# Mutating a minibinder against Roseobacter FliJ

The target was the flagellar FliJ protein from Roseobacter.

Target sequence: MKHDDLKLLHGLVEAKYQVRQQAFQSLLSREAALRNDLQKLEAQGRASESETASDMRAIGGDVIWKAWLGKARTSLNMQLALVLAEKEQHVRQVQQAYGKVLATEELMAKSDKEQRRQRQTAQLAQAIALSVIR

Starting binder: MEKLKKNPEVQKYGKKFVKFAEKVIKLLDKIEEKAKKKGLNGKAAKEALKEVRKMLLIIAAKNF

Co-folded model of the target and the binder:
């Protein structure tokens, strides 16, 4: 029946939406972690500039430290760029999956409303039939 | 994610899916009507038609 069709459709599109939404939430968590790591790295860089002693400068330690910070920042920015690109792709997939869920739920609500009207009409017709004079 | 409810592209895609689903269901109803006219009204025939209907609807929804 049409209601069973809509129940089947709803289960299918809802399950796919949940998978896509969970993947998107995972990407958001990775983005937040990478942004936090970048913030910590910048704080470490500022703190070490004030603590760089003449001993470090005499043996070139400040140059090695700054190179390490640069490499770390570059690595984190590359990881963040990849996450942002993947996130953009997933947004479209989540939008499409959610659209199917909303549309299927609208169809189900319309079908339920129509069935209630048909039931009320049948009950009225039965009541009229039972009221036949005897 | 709450903003997705108001997104015009989400609503537009949903309307297209609804129109597509209604067309598929109408086609499936015609197939069932044709089977009834050919006398396929037995219990086994009704179960087979029900399973074919489910399979076709799943395929159509996955390919939209």
């Amino acid at each position: 029946m049409k209601h069973d069709d809509l129940k089947l459709l709803h289960g299918l599109v809802e399950a796919k939406y949940q998978v896509r939404q969970q993947a998107f939430q995972s990407l958001l968590s990775r983005e937040a972690a990478l942004r936090n790591d970048l913030q910590k790295l910048e704080a470490q860089g500022r703190a070490s500039e004030s603590e760089t002693a003449s001993d470090m400068r005499a043996i070139g330690g400040d140059v090695i430290w700054k190179a390490w910070l640069g490499k770390a920042r570059t690595s984190l920015n590359m990881q963040l760029a990849l996450v942002l690109a993947e996130k953009e792709q997933h947004v479209r997939q989540v939008q499409q999956a959610y659209g199917k869920v909303l549309a299927t739920e609208e169809l189900m609500a319309k079908s339920d409303k129509e069935q209630r009207r048909q039931r009320q009409t049948a009950q009225l017709a039965q009541a009229i039939a039972l009221s036949v004079i005897r | 994610m709450e903003k997705l409810k108001k997104n015009p592209e989400v609503q537009k895609y949903g309307k297209k899916f609804v129109k597509f689903a209604e067309k598929v269901i109408k086609l499936l109803d015609k197939i069932e009507e044709k089977a009834k006219k050919k006398g396929l009204n037995g219990k086994a025939a009704k179960e087979a038609l029900k399973e074919v209907r489910k399979m076709l609807l799943i395929i159509a929804a996955k390919n939209f």

All structures and binding effects described here were computed, not measured.

## 1. Y13→E

Binder Y13, in helix 1, lay against target Q96 and K100. Mutating it to glutamate left the predicted stability of the complex about the same, and the starting design remained the template. E13 kept Q96 but lost K100, suggesting that the aromatic ring was dispensable.

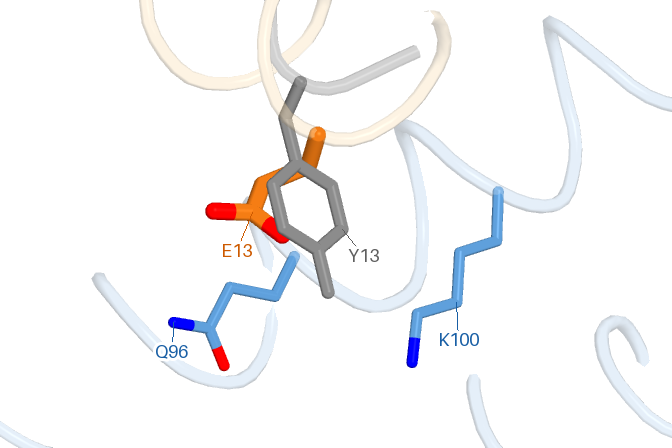
Y13→E, with the old side chain in gray, the new one in orange, and target Q96 and K100 in blue. Throughout, dashed lines are the polar contacts of just the one model drawn; the text counts only contacts that most of the models share.

## 2. L4→F and G14→D

Binder loop residue L4 rested on target Q95 and Y98, while G14, in helix 1, grazed target G99 and A103. The pair of mutations was predicted to destabilize the complex severely and was dropped. No reliable pose emerged, so contacts could not show whether the ring or the charge was responsible.

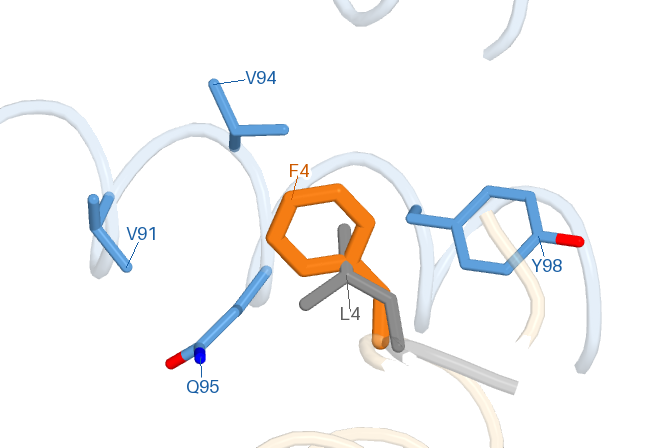
L4→F beside target V94, Q95 and Y98.

## 3. K5→R

Binder loop residue K5 touched target L102. Arginine made no appreciable difference to modelled stability, and the template stood. R5 also met L102, as might be expected of another long, positive side chain.

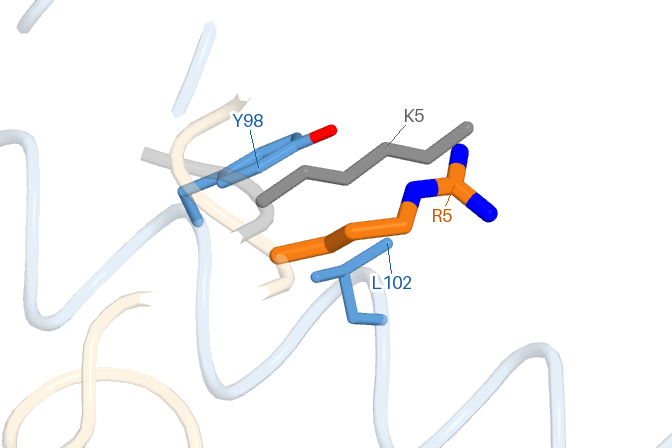
K5→R with target Y98 and L102.

## 4. G14→V

Lacking a side chain, binder G14 scarcely reached target G99 and A103. Valine was predicted to stabilize the complex and entered the template. V14 packed against target G99, L102 and A103, while binder F17 gained contacts with target L9, A103 and T104. Valine probably filled space left open by the target's small glycine and alanine.

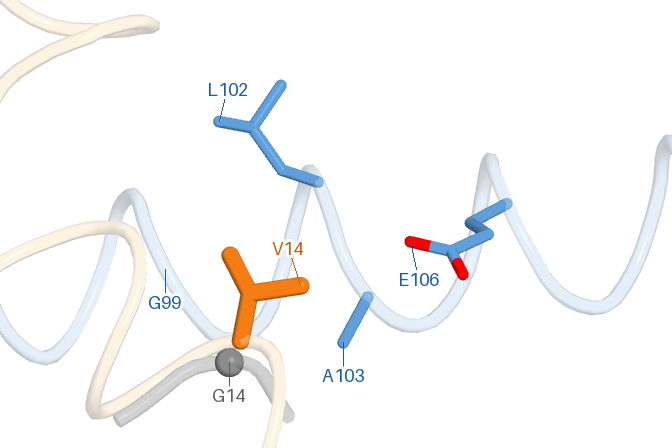
G14→V facing target G99, L102, A103 and E106.

## 5. L57→R and A61→E

In binder helix 2, L57 lay on target D5 and L8, and A61 skimmed target L9, L12 and K100. A large destabilization was predicted, so neither mutation was kept. The candidate could not be placed with confidence. Charges may have been poorly suited to this leucine-rich surface, though their separate effects were unknown.

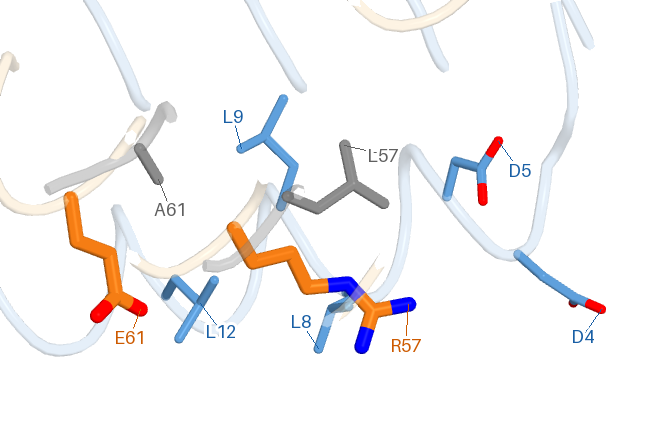
L57→R and A61→E laid onto the template's pose, near target D5, L8, L9 and L12.

## 6. Y13→Q and V18→I

In binder helix 1, Y13 hydrogen-bonded to target Q96, and V18 touched target A103 and L107. Together the mutations were predicted to stabilize the complex, and both were carried forward. Q13 lay against target Q96 and G99, while I18 kept valine's partners and added target E106. Isoleucine's extra carbon may have improved the fit, but neither mutation was tested alone.

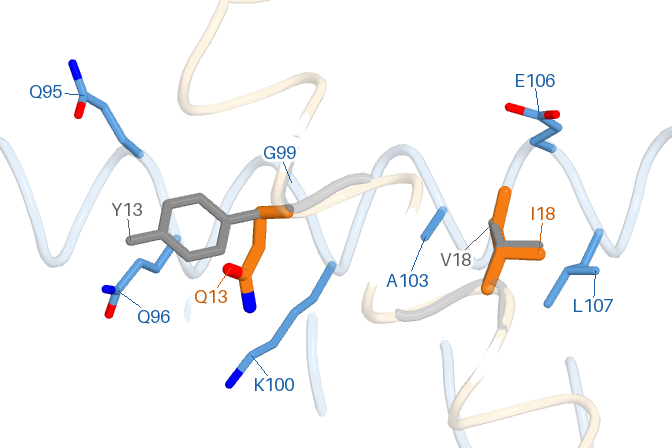
Y13→Q and V18→I among target Q96, G99, A103, E106 and L107.

## 7. R53→K and I58→W

In binder helix 2, R53 formed a salt bridge with target D5, and I58 contacted target L12. This candidate was predicted to destabilize the complex greatly and was discarded. K53 kept the bridge but no longer packed against D5, and it sat near the positive target K2. W58 still met only L12. Poorer packing, repulsion or tryptophan's bulk could each have contributed.

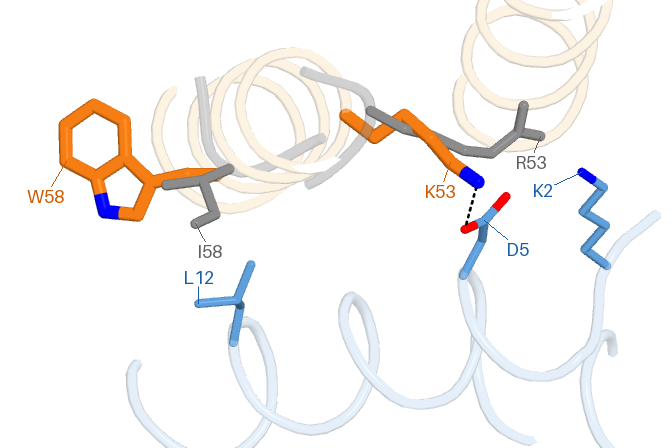
R53→K and I58→W with target K2, D5 and L12.

## 8. N7→R and V10→N

Binder loop residue N7 brushed target Q95, against which V10 of helix 1 also rested. The prediction was a much less stable complex, leaving the template unchanged. Without a trustworthy pose, contacts offered no explanation. Asparagine, being polar and a poor helix former, may have been a weak substitute for valine.

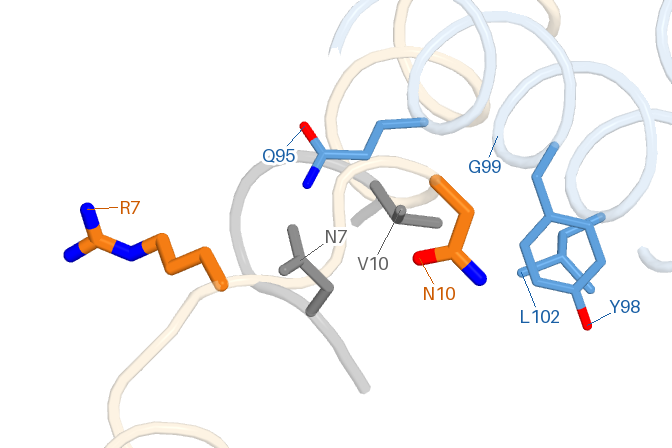
N7→R and V10→N laid onto the template's pose, near target Q95 and Y98.

## 9. Q13→N

Binder Q13 contacted target Q96 and G99. Shortening it to asparagine was predicted to destabilize the complex, so glutamine stayed. N13 retained only Q96. As both residues carry an amide, the loss of reach was the likely cause.

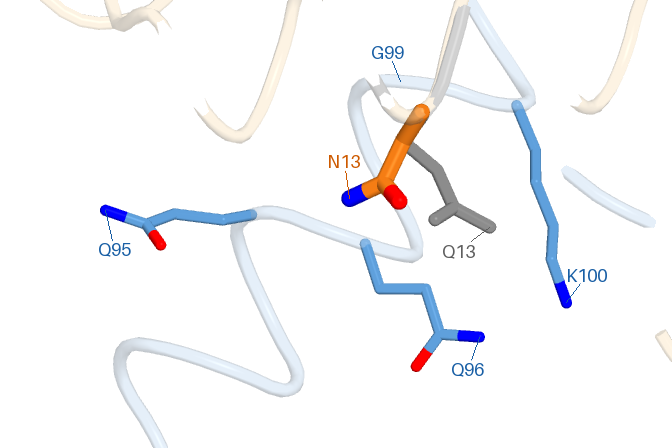
Q13→N beside target Q95, Q96, G99 and K100.

## 10. I25→E

Binder I25, in helix 1, sat against target K2 and D5. Glutamate sharply destabilized the modelled complex and was not adopted. E25 instead touched target M1 and hydrogen-bonded to its backbone, while binder F17, I18 and E22 lost contact with target T104, E106 and L107, respectively. An acid near target D5 may have shifted the helix.

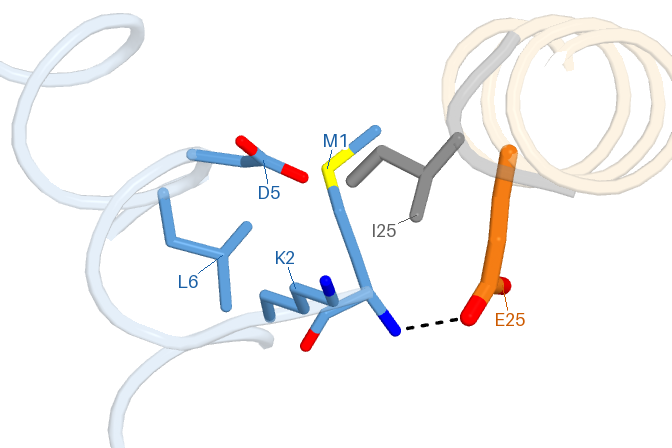
I25→E near target M1, K2, D5 and L6.

## 11. I18→E and I25→A

Binder I18 covered target A103, E106 and L107, and I25 met target K2 and D5. Replacing both was predicted to be strongly destabilizing, and the template kept its isoleucines. E18 held A103 but lost L107 and lay near the negative E106, while A25 touched only target M1. Charge repulsion and reduced hydrophobic packing were both plausible causes.

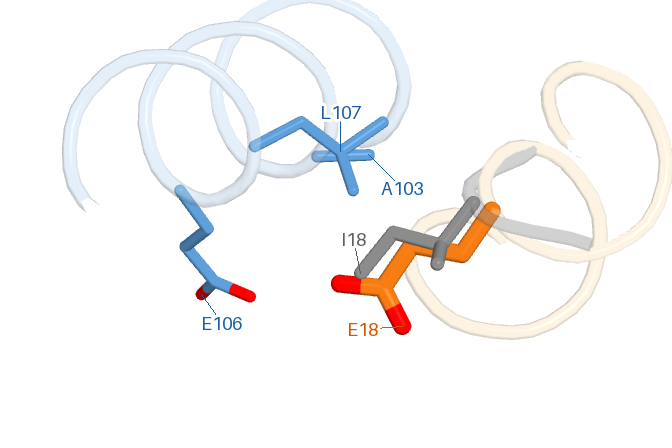
I18→E with target A103, E106 and L107.

## 12. Q13→L and A61→W

Binder Q13 rested on target Q96 and G99, whereas A61 only just reached target L9 and L12. The mutations were predicted to destabilize the complex markedly and were set aside. L13 touched target Q95 and Q96. W61 packed against target L9 and V13 and made a backbone hydrogen bond with target K100. However, binder F17 traded target V13, A103 and T104 for Q96 and G99, suggesting that tryptophan had crowded it out.

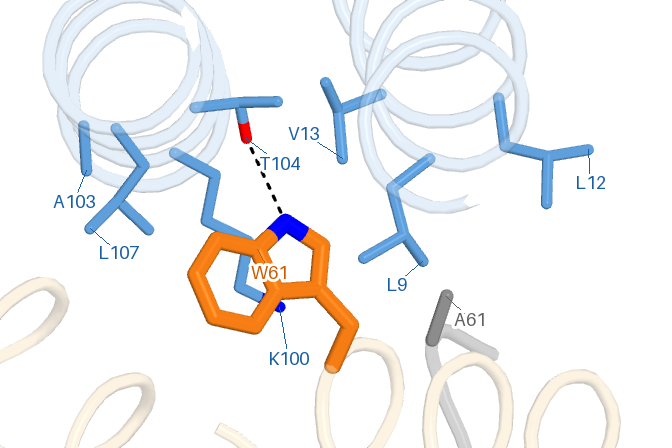
A61→W among target L9, L12, V13, K100 and T104.

## 13. K5→H and V14→K

Binder K5 lay on target Y98 and L102, and V14 on target G99, L102 and A103. This candidate was predicted to stabilize the complex and became the template. H5 made only glancing contact, but K14 kept valine's partners and added a salt bridge to target E106. Lysine's hydrocarbon stem probably preserved the packing while its tip reached the acid, although a contribution from H5 could not be excluded.

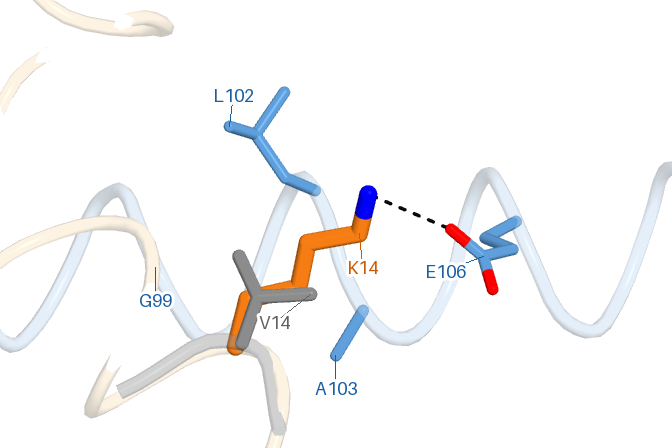
V14→K facing target G99, L102, A103 and E106.

## 14. I25→W

Binder I25 now touched target M1 and D5. Tryptophan brought a large predicted destabilization and was rejected. W25 kept both partners and added target L6 and L9, while binder L57 lost L9. The contacts did not clearly explain so large a penalty, though the ring may have been too bulky.

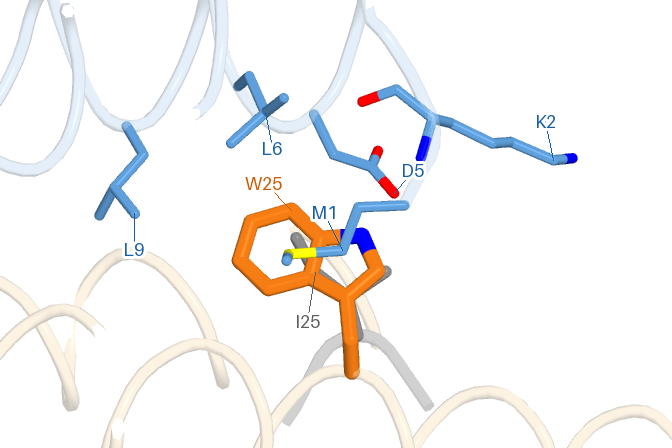
I25→W beside target M1, D5, L6 and L9.

## 15. L4→T and K54→R

Binder L4 contacted target Y98, and K54, in helix 2, lay along target L8. The pair was predicted to destabilize the complex heavily, so the template was retained. The binding pose was uncertain. Threonine may have covered the tyrosine less well, but its effect could not be separated from arginine's.

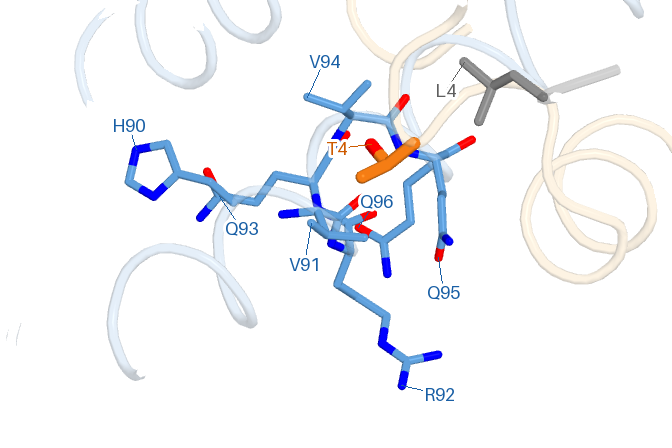
L4→T laid onto the template's pose, near target V91, V94 and Q95.

## 16. F17→Q and E22→F

In binder helix 1, F17 nestled among target V13, K100, A103 and T104, and E22 touched target M1 and L107. Computed stability fell steeply, and both mutations were discarded. No dependable pose was found. Losing a ring that spanned two helical stretches of the target was a plausible cause, although F22 may also have interfered.

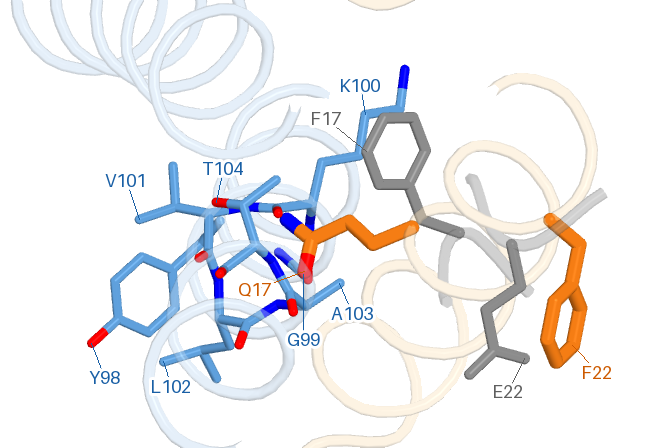
F17→Q and E22→F laid onto the template's pose, near target K100, A103 and T104.

## The final design and what the predictions favored

The best design was candidate 13, which differed from the start by K5→H, Y13→Q, G14→K and V18→I. It was predicted to form a far more stable complex than the starting binder, with a confidently modelled interface.

Final binder: MEKLHKNPEVQKQKKKFIKFAEKVIKLLDKIEEKAKKKGLNGKAAKEALKEVRKMLLIIAAKNF

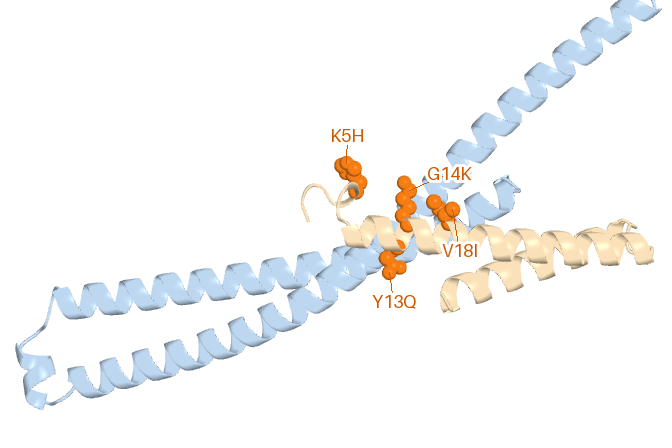
The final complex, with the target in pale blue, the binder in pale orange and the mutated side chains as orange spheres.

The predictions favored a binder whose helix 1 covered the target from Q95 to L107. This meant a side chain at position 14 to fill the space over target G99 and A103, preferably a lysine able to reach target E106. Alongside it were an aromatic F17, aliphatic V10 and I18, and glutamine rather than the shorter asparagine at 13. Binder L4 covered target Y98. On the target's N-terminal stretch, the favored designs kept medium-sized hydrophobic residues at binder positions 25, 57 and 58, with binder R53 paired to target D5.

The predictions disfavored both glutamate and tryptophan at binder position 25. Paired mutations argued less directly against acids at 14 and 18, charges at 57 and 61, tryptophan at 58 and 61, and polar replacements for L4, V10 and F17. Modest extensions that preserved existing packing generally fared better than large rings, even when those rings touched more of the target.